Designing a minibinder for NrdH-redoxin

The target, NrdH-redoxin from Actinomycetes: MSEEHEGVVMYWRPGCVFCMNLRLSLLFTRLRYTKRNIWRDKDAAAFVRSVADGNETVPTVTVAGHAMVNPSKRQLLDAVREYAPHLL

The starting minibinder, 94 residues long: QSLFERVYERVLTMFLPTEGVFYIRRNLGNYAHRFLRVFYRIISKNPELKRIWEEAKRRDGEFENPFEEFMYAAYVLLHFGAYDILREIFRALQ

Computed backbone of the complex, before any changes:
């Protein structure tokens, strides 16, 4: 099992308005996460396609391995509370 | 409503998908470059603001174009209530 399934990962691309809104909404929260740029990371793009019906839909966020396509800040934080509460 | 407040609201509407997308507007692009030149000049002379900006970039500083960098810079200034600095930048752009 990948240790990456213990945290929060945001899959994003440059020029994505929804990605930028989510990134800014989290900028000064205490939530830490890593980002994977699907335009520069083939494995990240393949992962997004596997959870977004074959599309490269972003932002896509995983919380402890649980994937959400285009989540709101609220939905993301709710998932953190449920699956990775130690990150709050 | 001051000109500053209208520009401030315009910057924020870049986050609202229903208001239209302002990714590539020639006037906004020129504005973003000019804003950033003045912004970086100001932070070079303001150690507290420089520290805040470096912390913001450390948290999430991956900018692929001037629009993203401009939006982050404006957001940081707004978040910390640095309205006098925003006014100074806009005056310099006049």
């Amino acid at each position: 099992m990948s240790e990456e399934h213990e945290g929060v990962v945001m899959y994003w691309r440059p020029g994505c308005v929804f990605c930028m809104n989510l990134r800014l909404s989290l900028l000064f929260t205490r939530l830490r996460y890593t980002k994977r740029n699907i335009w520069r990371d083939k494995d990240a793009a393949a992962f997004v396609r596997s959870v977004a019906d074959g599309n490269e839909t972003v932002p896509t966020v995983t919380v402890a391995g649980h994937a959400m396509v285009n989540p709101s800040k609220r939905q993301l934080l709710d998932a953190v509370r449920e699956y990775a509460p130690h990150l709050l | 409503q001051s000109l500053f407040e209208r520009v401030y609201e315009r910057v924020l509407t870049m986050f609202l998908p229903t208001e239209g997308v302002f990714y590539i507007r020639r006037n906004l692009g020129n504005y973003a470059h000019r804003f950033l030149r003045v912004f970086y000049r100001i932070i070079s002379k303001n150690p507290e603001l420089k520290r805040i900006w470096e912390e913001a970039k450390r948290r999430d500083g991956e900018f692929e174009n001037p629009f993203e960098e401009f939006m982050y810079a404006a957001y940081v200034l707004l978040h910390f209530g640095a309205y006098d600095i925003l006014r100074e930048i806009f005056r310099a752009l006049q």

The site centres on a target helix that exposes hydrophobic Met20, Leu24 and Leu27, with Phe28 in the loop just beyond. Nearby are the target's positively charged Arg23, Lys35 and Arg40. The starting binder lays its helix 5 along the hydrophobic patch and meets the charges with the acidic loop that precedes that helix.

Every structure and binding outcome here is a computer prediction, with nothing measured. Each design is built from and compared with the working design, meaning the best one so far.

1. Q: What does His79Ser do in binder helix 5? A: It is predicted to be harmful. His79 rests against target Phe28, and with serine the model cannot place the binder reliably. A small polar side chain probably covers that aromatic ring less well.

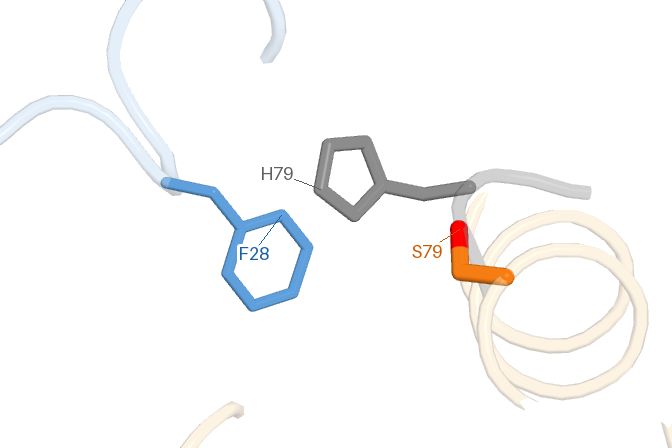
His79Ser laid onto the earlier pose beside target Phe28, with the old side chain gray, the new one orange and the target blue. Throughout, dashed lines are the polar contacts of just the one model drawn; the text counts only contacts that most of the models share.

2. Q: How about Val21Leu + His79Leu, in helices 2 and 5? A: The pair is expected to hurt. Binder Val21 grazes target Val17 and His79 meets target Phe28, but the variant has no dependable pose. Leucine may be a poor substitute for the histidine ring, although either substitution could be responsible.

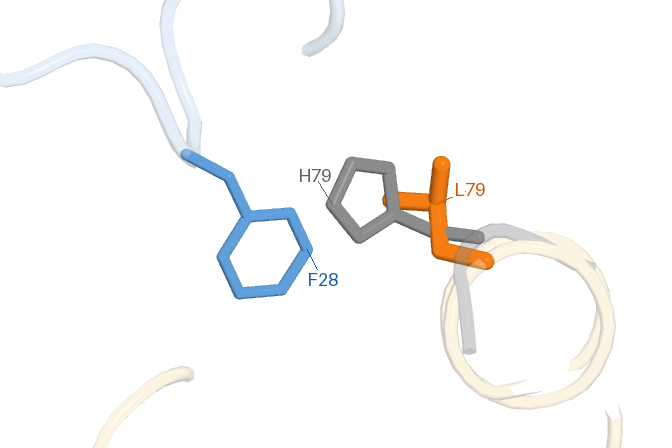
His79Leu laid onto the earlier pose, with target Phe28.

3. Q: What happens with Asp60Trp, in the loop before helix 5? A: This is predicted to be harmful. Asp60 forms salt bridges with target Arg23 and Lys35 and a hydrogen bond with Tyr33. Tryptophan has no charge to offer those basic residues, which may explain why the binder's placement becomes uncertain.

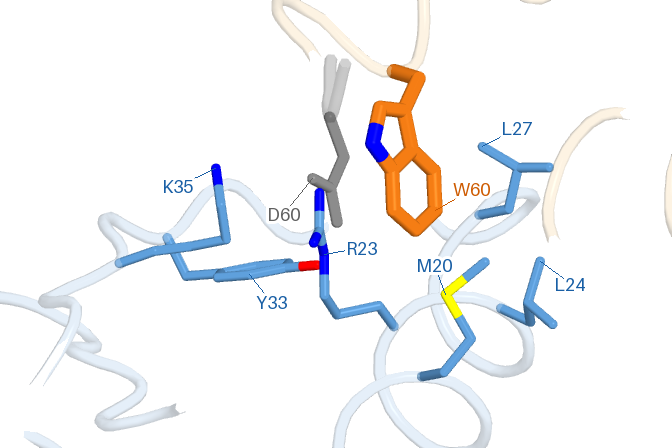
Asp60Trp with target residues including Arg23, Tyr33 and Lys35.

4. Q: And Phe80Val, in helix 5? A: It is expected to hurt, so the starting sequence remains the working design. Phe80 lies against target Phe28, and valine yields no convincing complex. The shorter side chain plausibly fails to reach the ring.

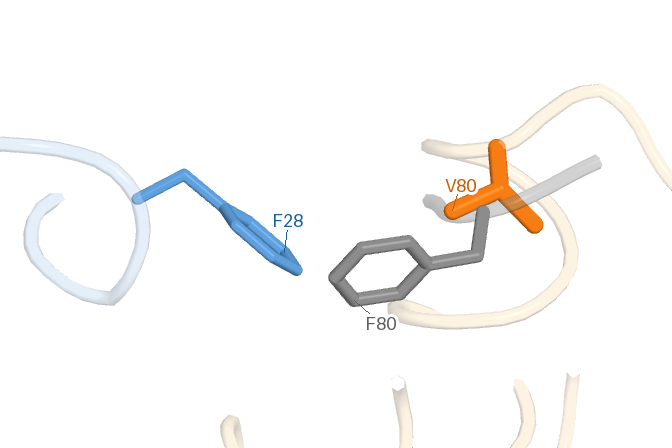
Phe80Val beside target Phe28.

5. Q: How does Tyr72Ile fare in the same helix? A: It is predicted to be very helpful and becomes the working design. Tyr72 hydrogen bonds to target Arg23 and presses against Arg23, Leu24 and Leu27, whereas isoleucine only brushes Met20, Leu24 and Leu27. Lighter contact does not itself explain the gain, but a compact hydrophobic residue may let the surrounding interface seat better.

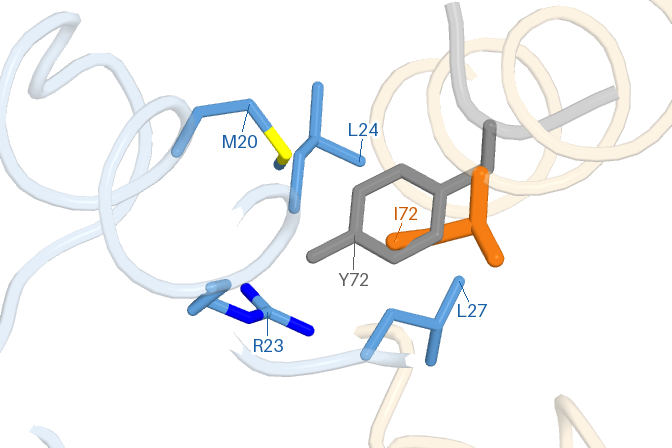
Tyr72Ile among target Met20, Arg23, Leu24 and Leu27.

6. Q: What about Val76Ala, one helical turn along? A: The substitution is predicted to be harmful. Valine lightly meets target Leu27 and Phe28, while alanine sits against Phe28, and binder Phe15 gains contact with target Val17. These contacts do not account for the decline.

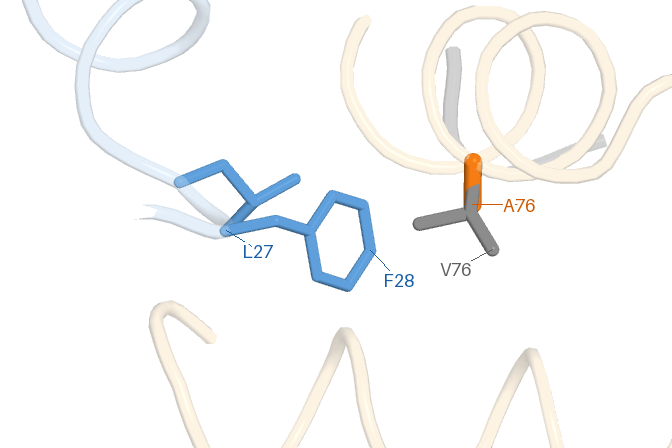
Val76Ala with target Leu27 and Phe28.

7. Q: What comes of Ala82Leu, in the loop after helix 5? A: It is expected to help, and joins Tyr72Ile in the working design. Neither side chain touches the target consistently. However, binder Leu3 now makes a backbone hydrogen bond to target Asn21 and leans on Leu24 and Ser25, so the benefit may be indirect, through the binder's own packing.

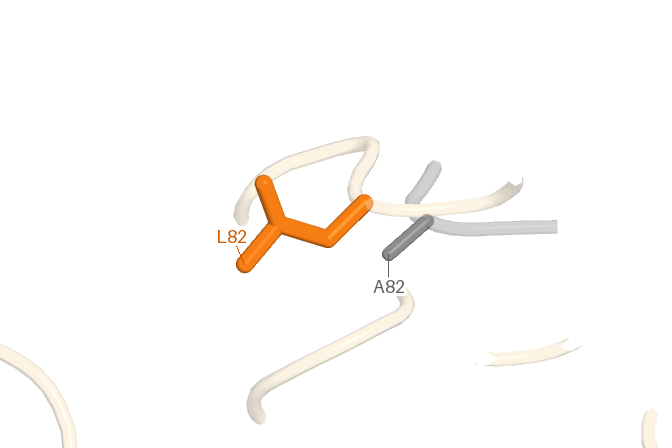
Ala82Leu, with no target residue close enough to draw.

8. Q: How does Val76Phe play out in helix 5? A: It is predicted to be very harmful. In the working design Val76 nestles against target Phe28, and with phenylalanine no reliable pose emerges. Since alanine also fares worse, this position seems to suit a medium-sized side chain.

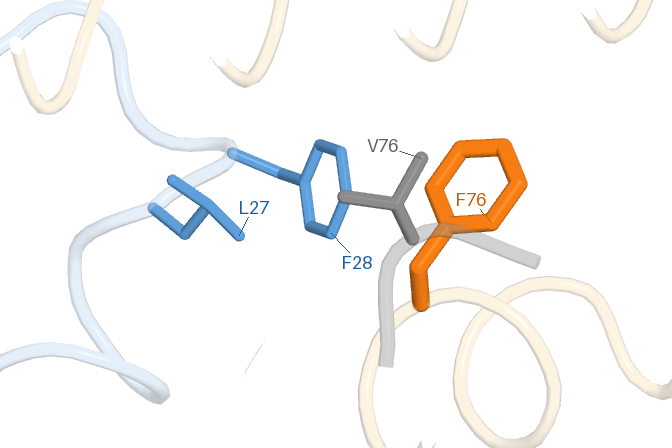
Val76Phe with target Leu27 and Phe28.

9. Q: What does Glu64Asp + Ala74Leu do, in the acidic loop and helix 5? A: Together they are expected to hurt badly. Asp64 keeps glutamate's salt bridge to target Arg40, hydrogen bond to Asn37 and contact with Pro14, but loses its packing against Trp12 and Arg40. Binder position 74 has no lasting target contact either way. Binder Leu3 lets go, while Glu68 and Tyr75 gain hydrogen bonds to the target backbone. The shorter acid may cost useful packing, though Leu74 could also disturb the binder.

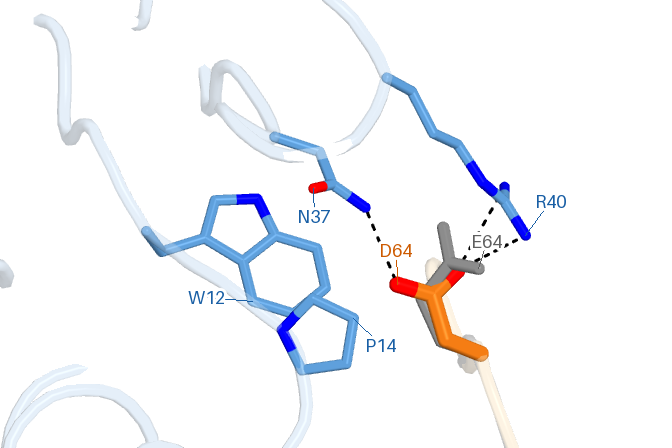
Glu64Asp with target Trp12, Pro14, Asn37 and Arg40.

10. Q: What if the design combines Asp60Trp + Val76Phe? A: The combination is predicted to be harmful. Trp60 trades aspartate's salt bridges for backbone hydrogen bonds to target Arg23 and Lys35, and spreads over Met20, Arg23, Leu24 and Leu27. Phe76, like valine, meets target Phe28. The added hydrophobic contact apparently cannot repay what is lost, yet the penalty is milder than for Val76Phe alone, suggesting that the effects do not simply add.

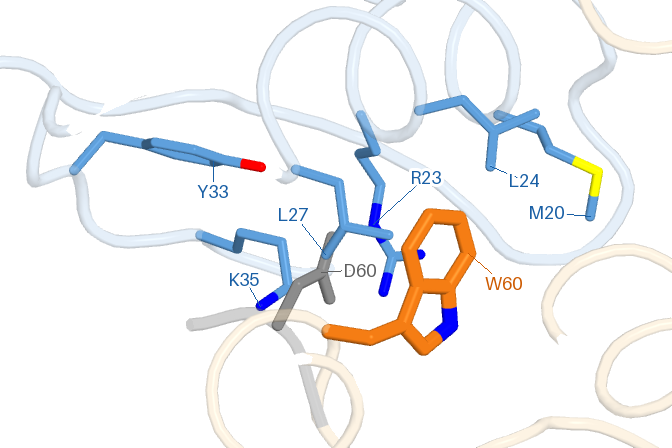
Asp60Trp with target residues including Met20, Arg23, Leu27 and Lys35.

11. Q: What is the effect of Glu5Asp, in helix 1? A: It is predicted to be harmless, with about the same result, and is not carried forward. Neither residue engages the target steadily, and the negative charge is preserved.

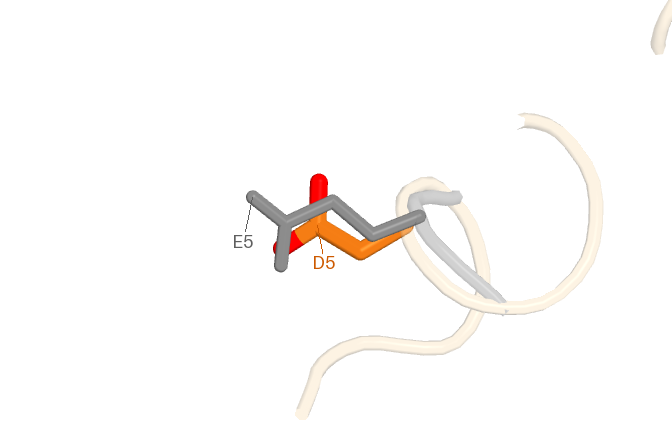
Glu5Asp, with no target residue within drawing range.

12. Q: How about Ala56Ile, in helix 4? A: This one is expected to hurt a great deal. Alanine skims target Leu27 and Phe28, and isoleucine makes fuller contact with them, but binder Val76 loses its hold on Phe28. The branched side chain may crowd a neighbour away from the ring.

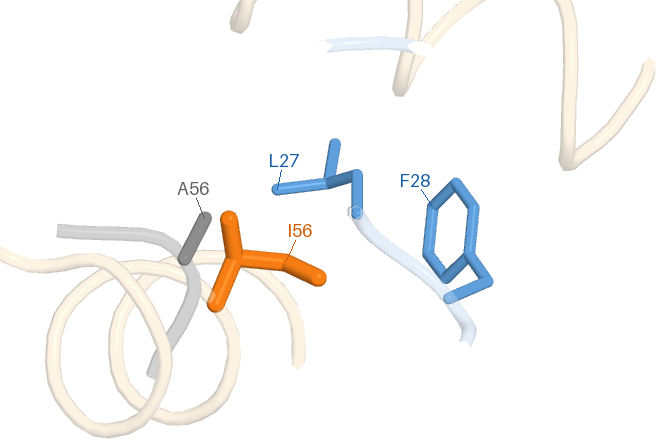
Ala56Ile beside target Leu27 and Phe28.

13. Q: What follows from Glu62Arg + Ile72Tyr, in the acidic loop and helix 5? A: The pair is predicted to be very harmful. Glu62 has a salt bridge to target Lys35 and a backbone hydrogen bond to Arg23, while Ile72 sits lightly on the hydrophobic patch. The variant cannot be placed with confidence. Restoring tyrosine undoes an earlier gain, and arginine may repel the target's positive charges, but their shares cannot be separated.

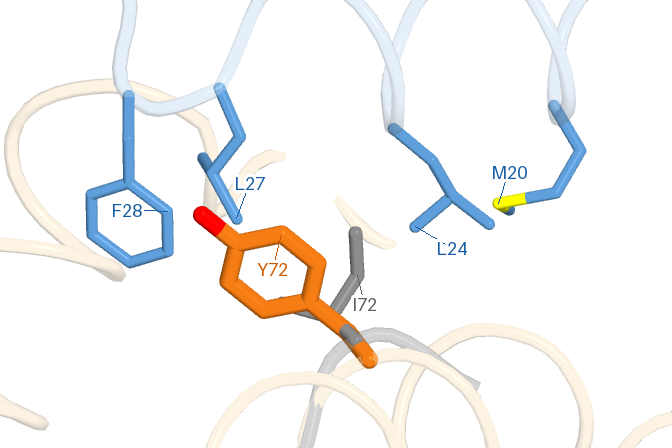
Ile72Tyr laid onto the earlier pose, with target Met20, Leu24, Leu27 and Phe28.

14. Q: And Arg58Leu + His79Ser, in helices 4 and 5? A: They are expected to hurt severely. Arg58 has no regular partner on the target, His79 lies against target Phe28, and the variant's pose is unreliable. The result for His79Ser alone makes it a likely contributor, without clearing Arg58Leu.

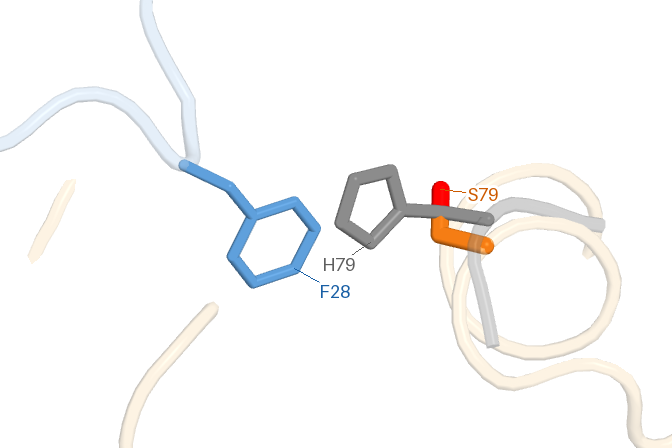
His79Ser laid onto the earlier pose, next to target Phe28.

15. Q: How does Ile72Trp + Tyr75Gln fare in helix 5? A: It is predicted to be harmful. Trp72 replaces isoleucine's light touch with firmer contact on target Met20, Arg23 and Leu24. Tyr75 covers target Leu24, Leu27 and Phe28, whereas Gln75 meets Met20 and Leu24. The binder moves, bringing its Arg51 and Ile52 onto target Phe28 and releasing its Leu3. Either bulk at 72 or the loss of the ring at 75 could be the cause.

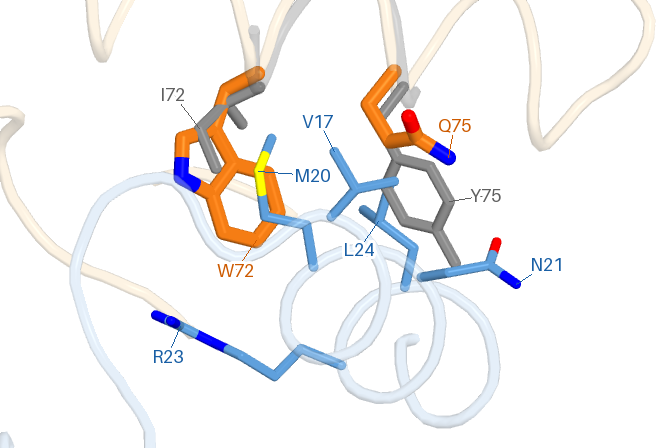
Ile72Trp + Tyr75Gln, with the old binder laid onto the new pose near target Met20, Arg23 and Leu24.

16. Q: What does Asp60Gln do in the acidic loop? A: It is predicted to be very harmful. Aspartate pairs with target Arg23 and Lys35, and with glutamine the model finds no trustworthy arrangement. Glutamine can hydrogen bond but is neutral and longer, so polarity alone appears insufficient here.

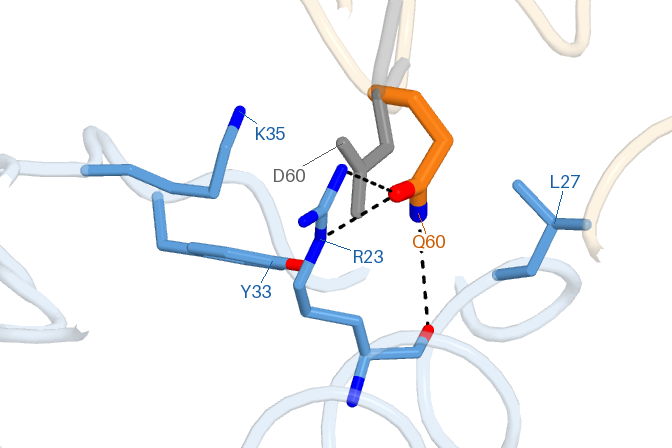
Asp60Gln with target Arg23, Leu27, Tyr33 and Lys35.

17. Q: What about Phe4His + Asp60Asn, in helix 1 and the acidic loop? A: This design is expected to hurt greatly. Phe4 contacts target Val17, Met20 and Asn21, while histidine holds no stable contact. Asn60 hydrogen bonds to target Arg23 but forfeits the salt bridges. The binder repositions, its Tyr8 reaching target Asn21 and Leu24 as its Leu3 disengages. Asparagine is close to aspartate in shape, which again points to charge, though Phe4His may share the blame.

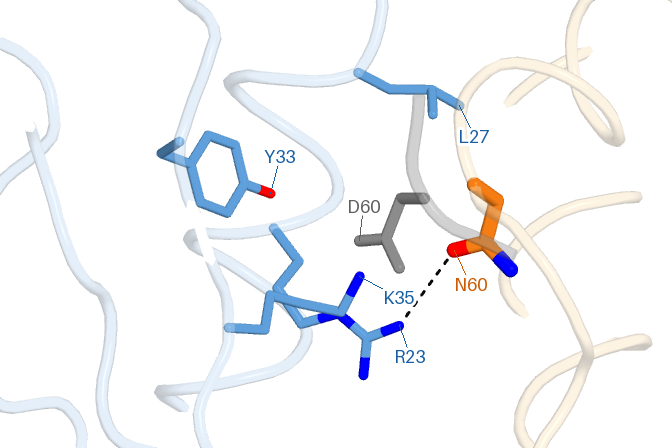
Asp60Asn with target Arg23, Leu27, Tyr33 and Lys35.

18. Q: What happens with Arg25Tyr + Phe67Tyr, in helices 2 and 5? A: The pair is predicted to be helpful and enters the working design. Neither position has a persistent target contact before or after. Elsewhere, binder Thr18 and Val21 settle onto target Leu24, and binder Phe22 onto target Val17, while binder Leu3 loses its contacts. Bringing helix 2 against these hydrophobic residues may be the benefit, but neither substitution can be credited alone.

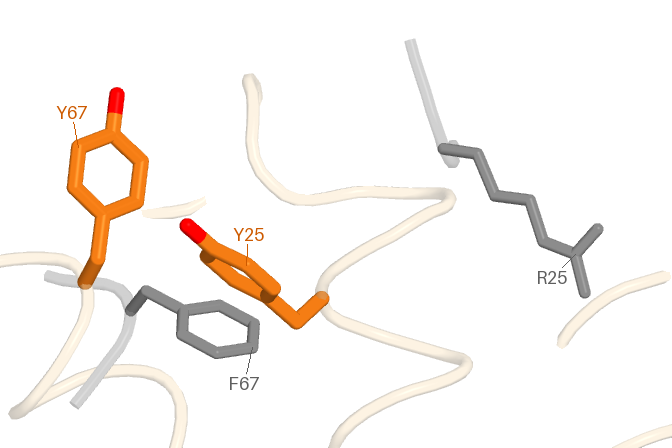
Arg25Tyr + Phe67Tyr, with the old binder laid onto the new pose and no target residue near enough to draw.

19. Q: How does Phe63Tyr fare in the acidic loop? A: It is expected to make little difference and is not kept. Neither ring contacts the target consistently, so the added hydroxyl presumably has little to act on there.

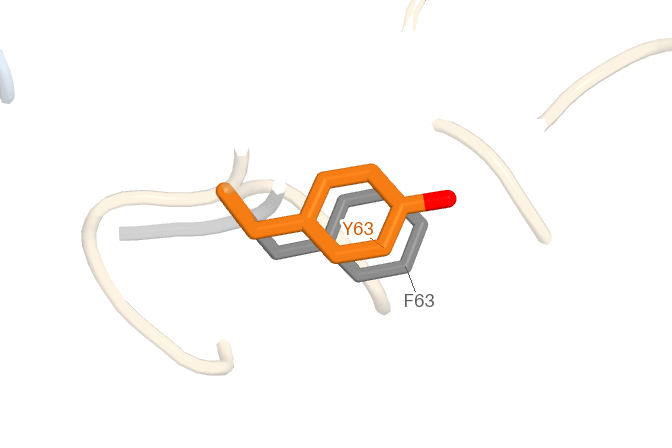
Phe63Tyr, with no target residue close enough to show.

The best overall is design 18, which carries Arg25Tyr + Phe67Tyr + Tyr72Ile + Ala82Leu. It has a confidently modelled interface and is predicted to bind far better than the start.

Its sequence: QSLFERVYERVLTMFLPTEGVFYIYRNLGNYAHRFLRVFYRIISKNPELKRIWEEAKRRDGEFENPYEEFMIAAYVLLHFGLYDILREIFRALQ

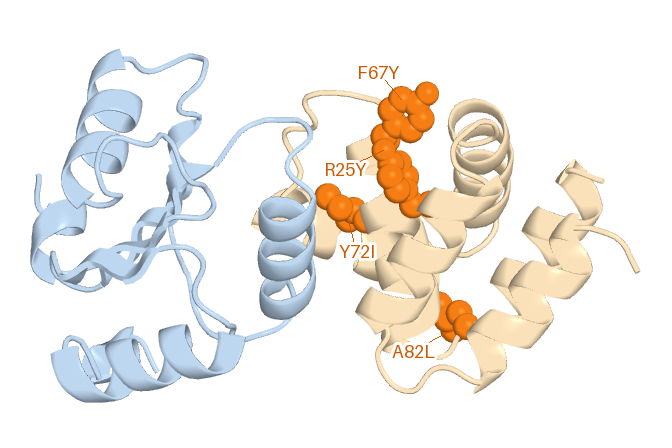
The whole final complex, with the target pale blue, the binder pale orange and the side chains that differ from the start as orange spheres.

The predictions favor a binder that fits closely around target Phe28, using Ala56, Arg59, Tyr75, Val76, His79 and Phe80. They prefer a small residue at 56, a medium hydrophobic one at 76 and rings at 79 and 80. Along the target helix, binder Met71 and Ile72 cover Met20, with isoleucine much preferred to tyrosine at 72, and binder Thr18, Val21 and Phe22 extend the contact. Positions off the interface can matter too, as Leu82 and the Tyr25 and Tyr67 pair suggest.

Opposite the target's positive charges, the predictions favor acids: Asp60 for target Arg23 and Lys35, and probably full-length Glu64 for target Arg40 and Trp12. Binder Glu68 also pairs with Arg23 in the final model. The changes they disfavor are removing the charge at 60, adding bulk at 56 or 76, and trimming the side chains that surround target Phe28.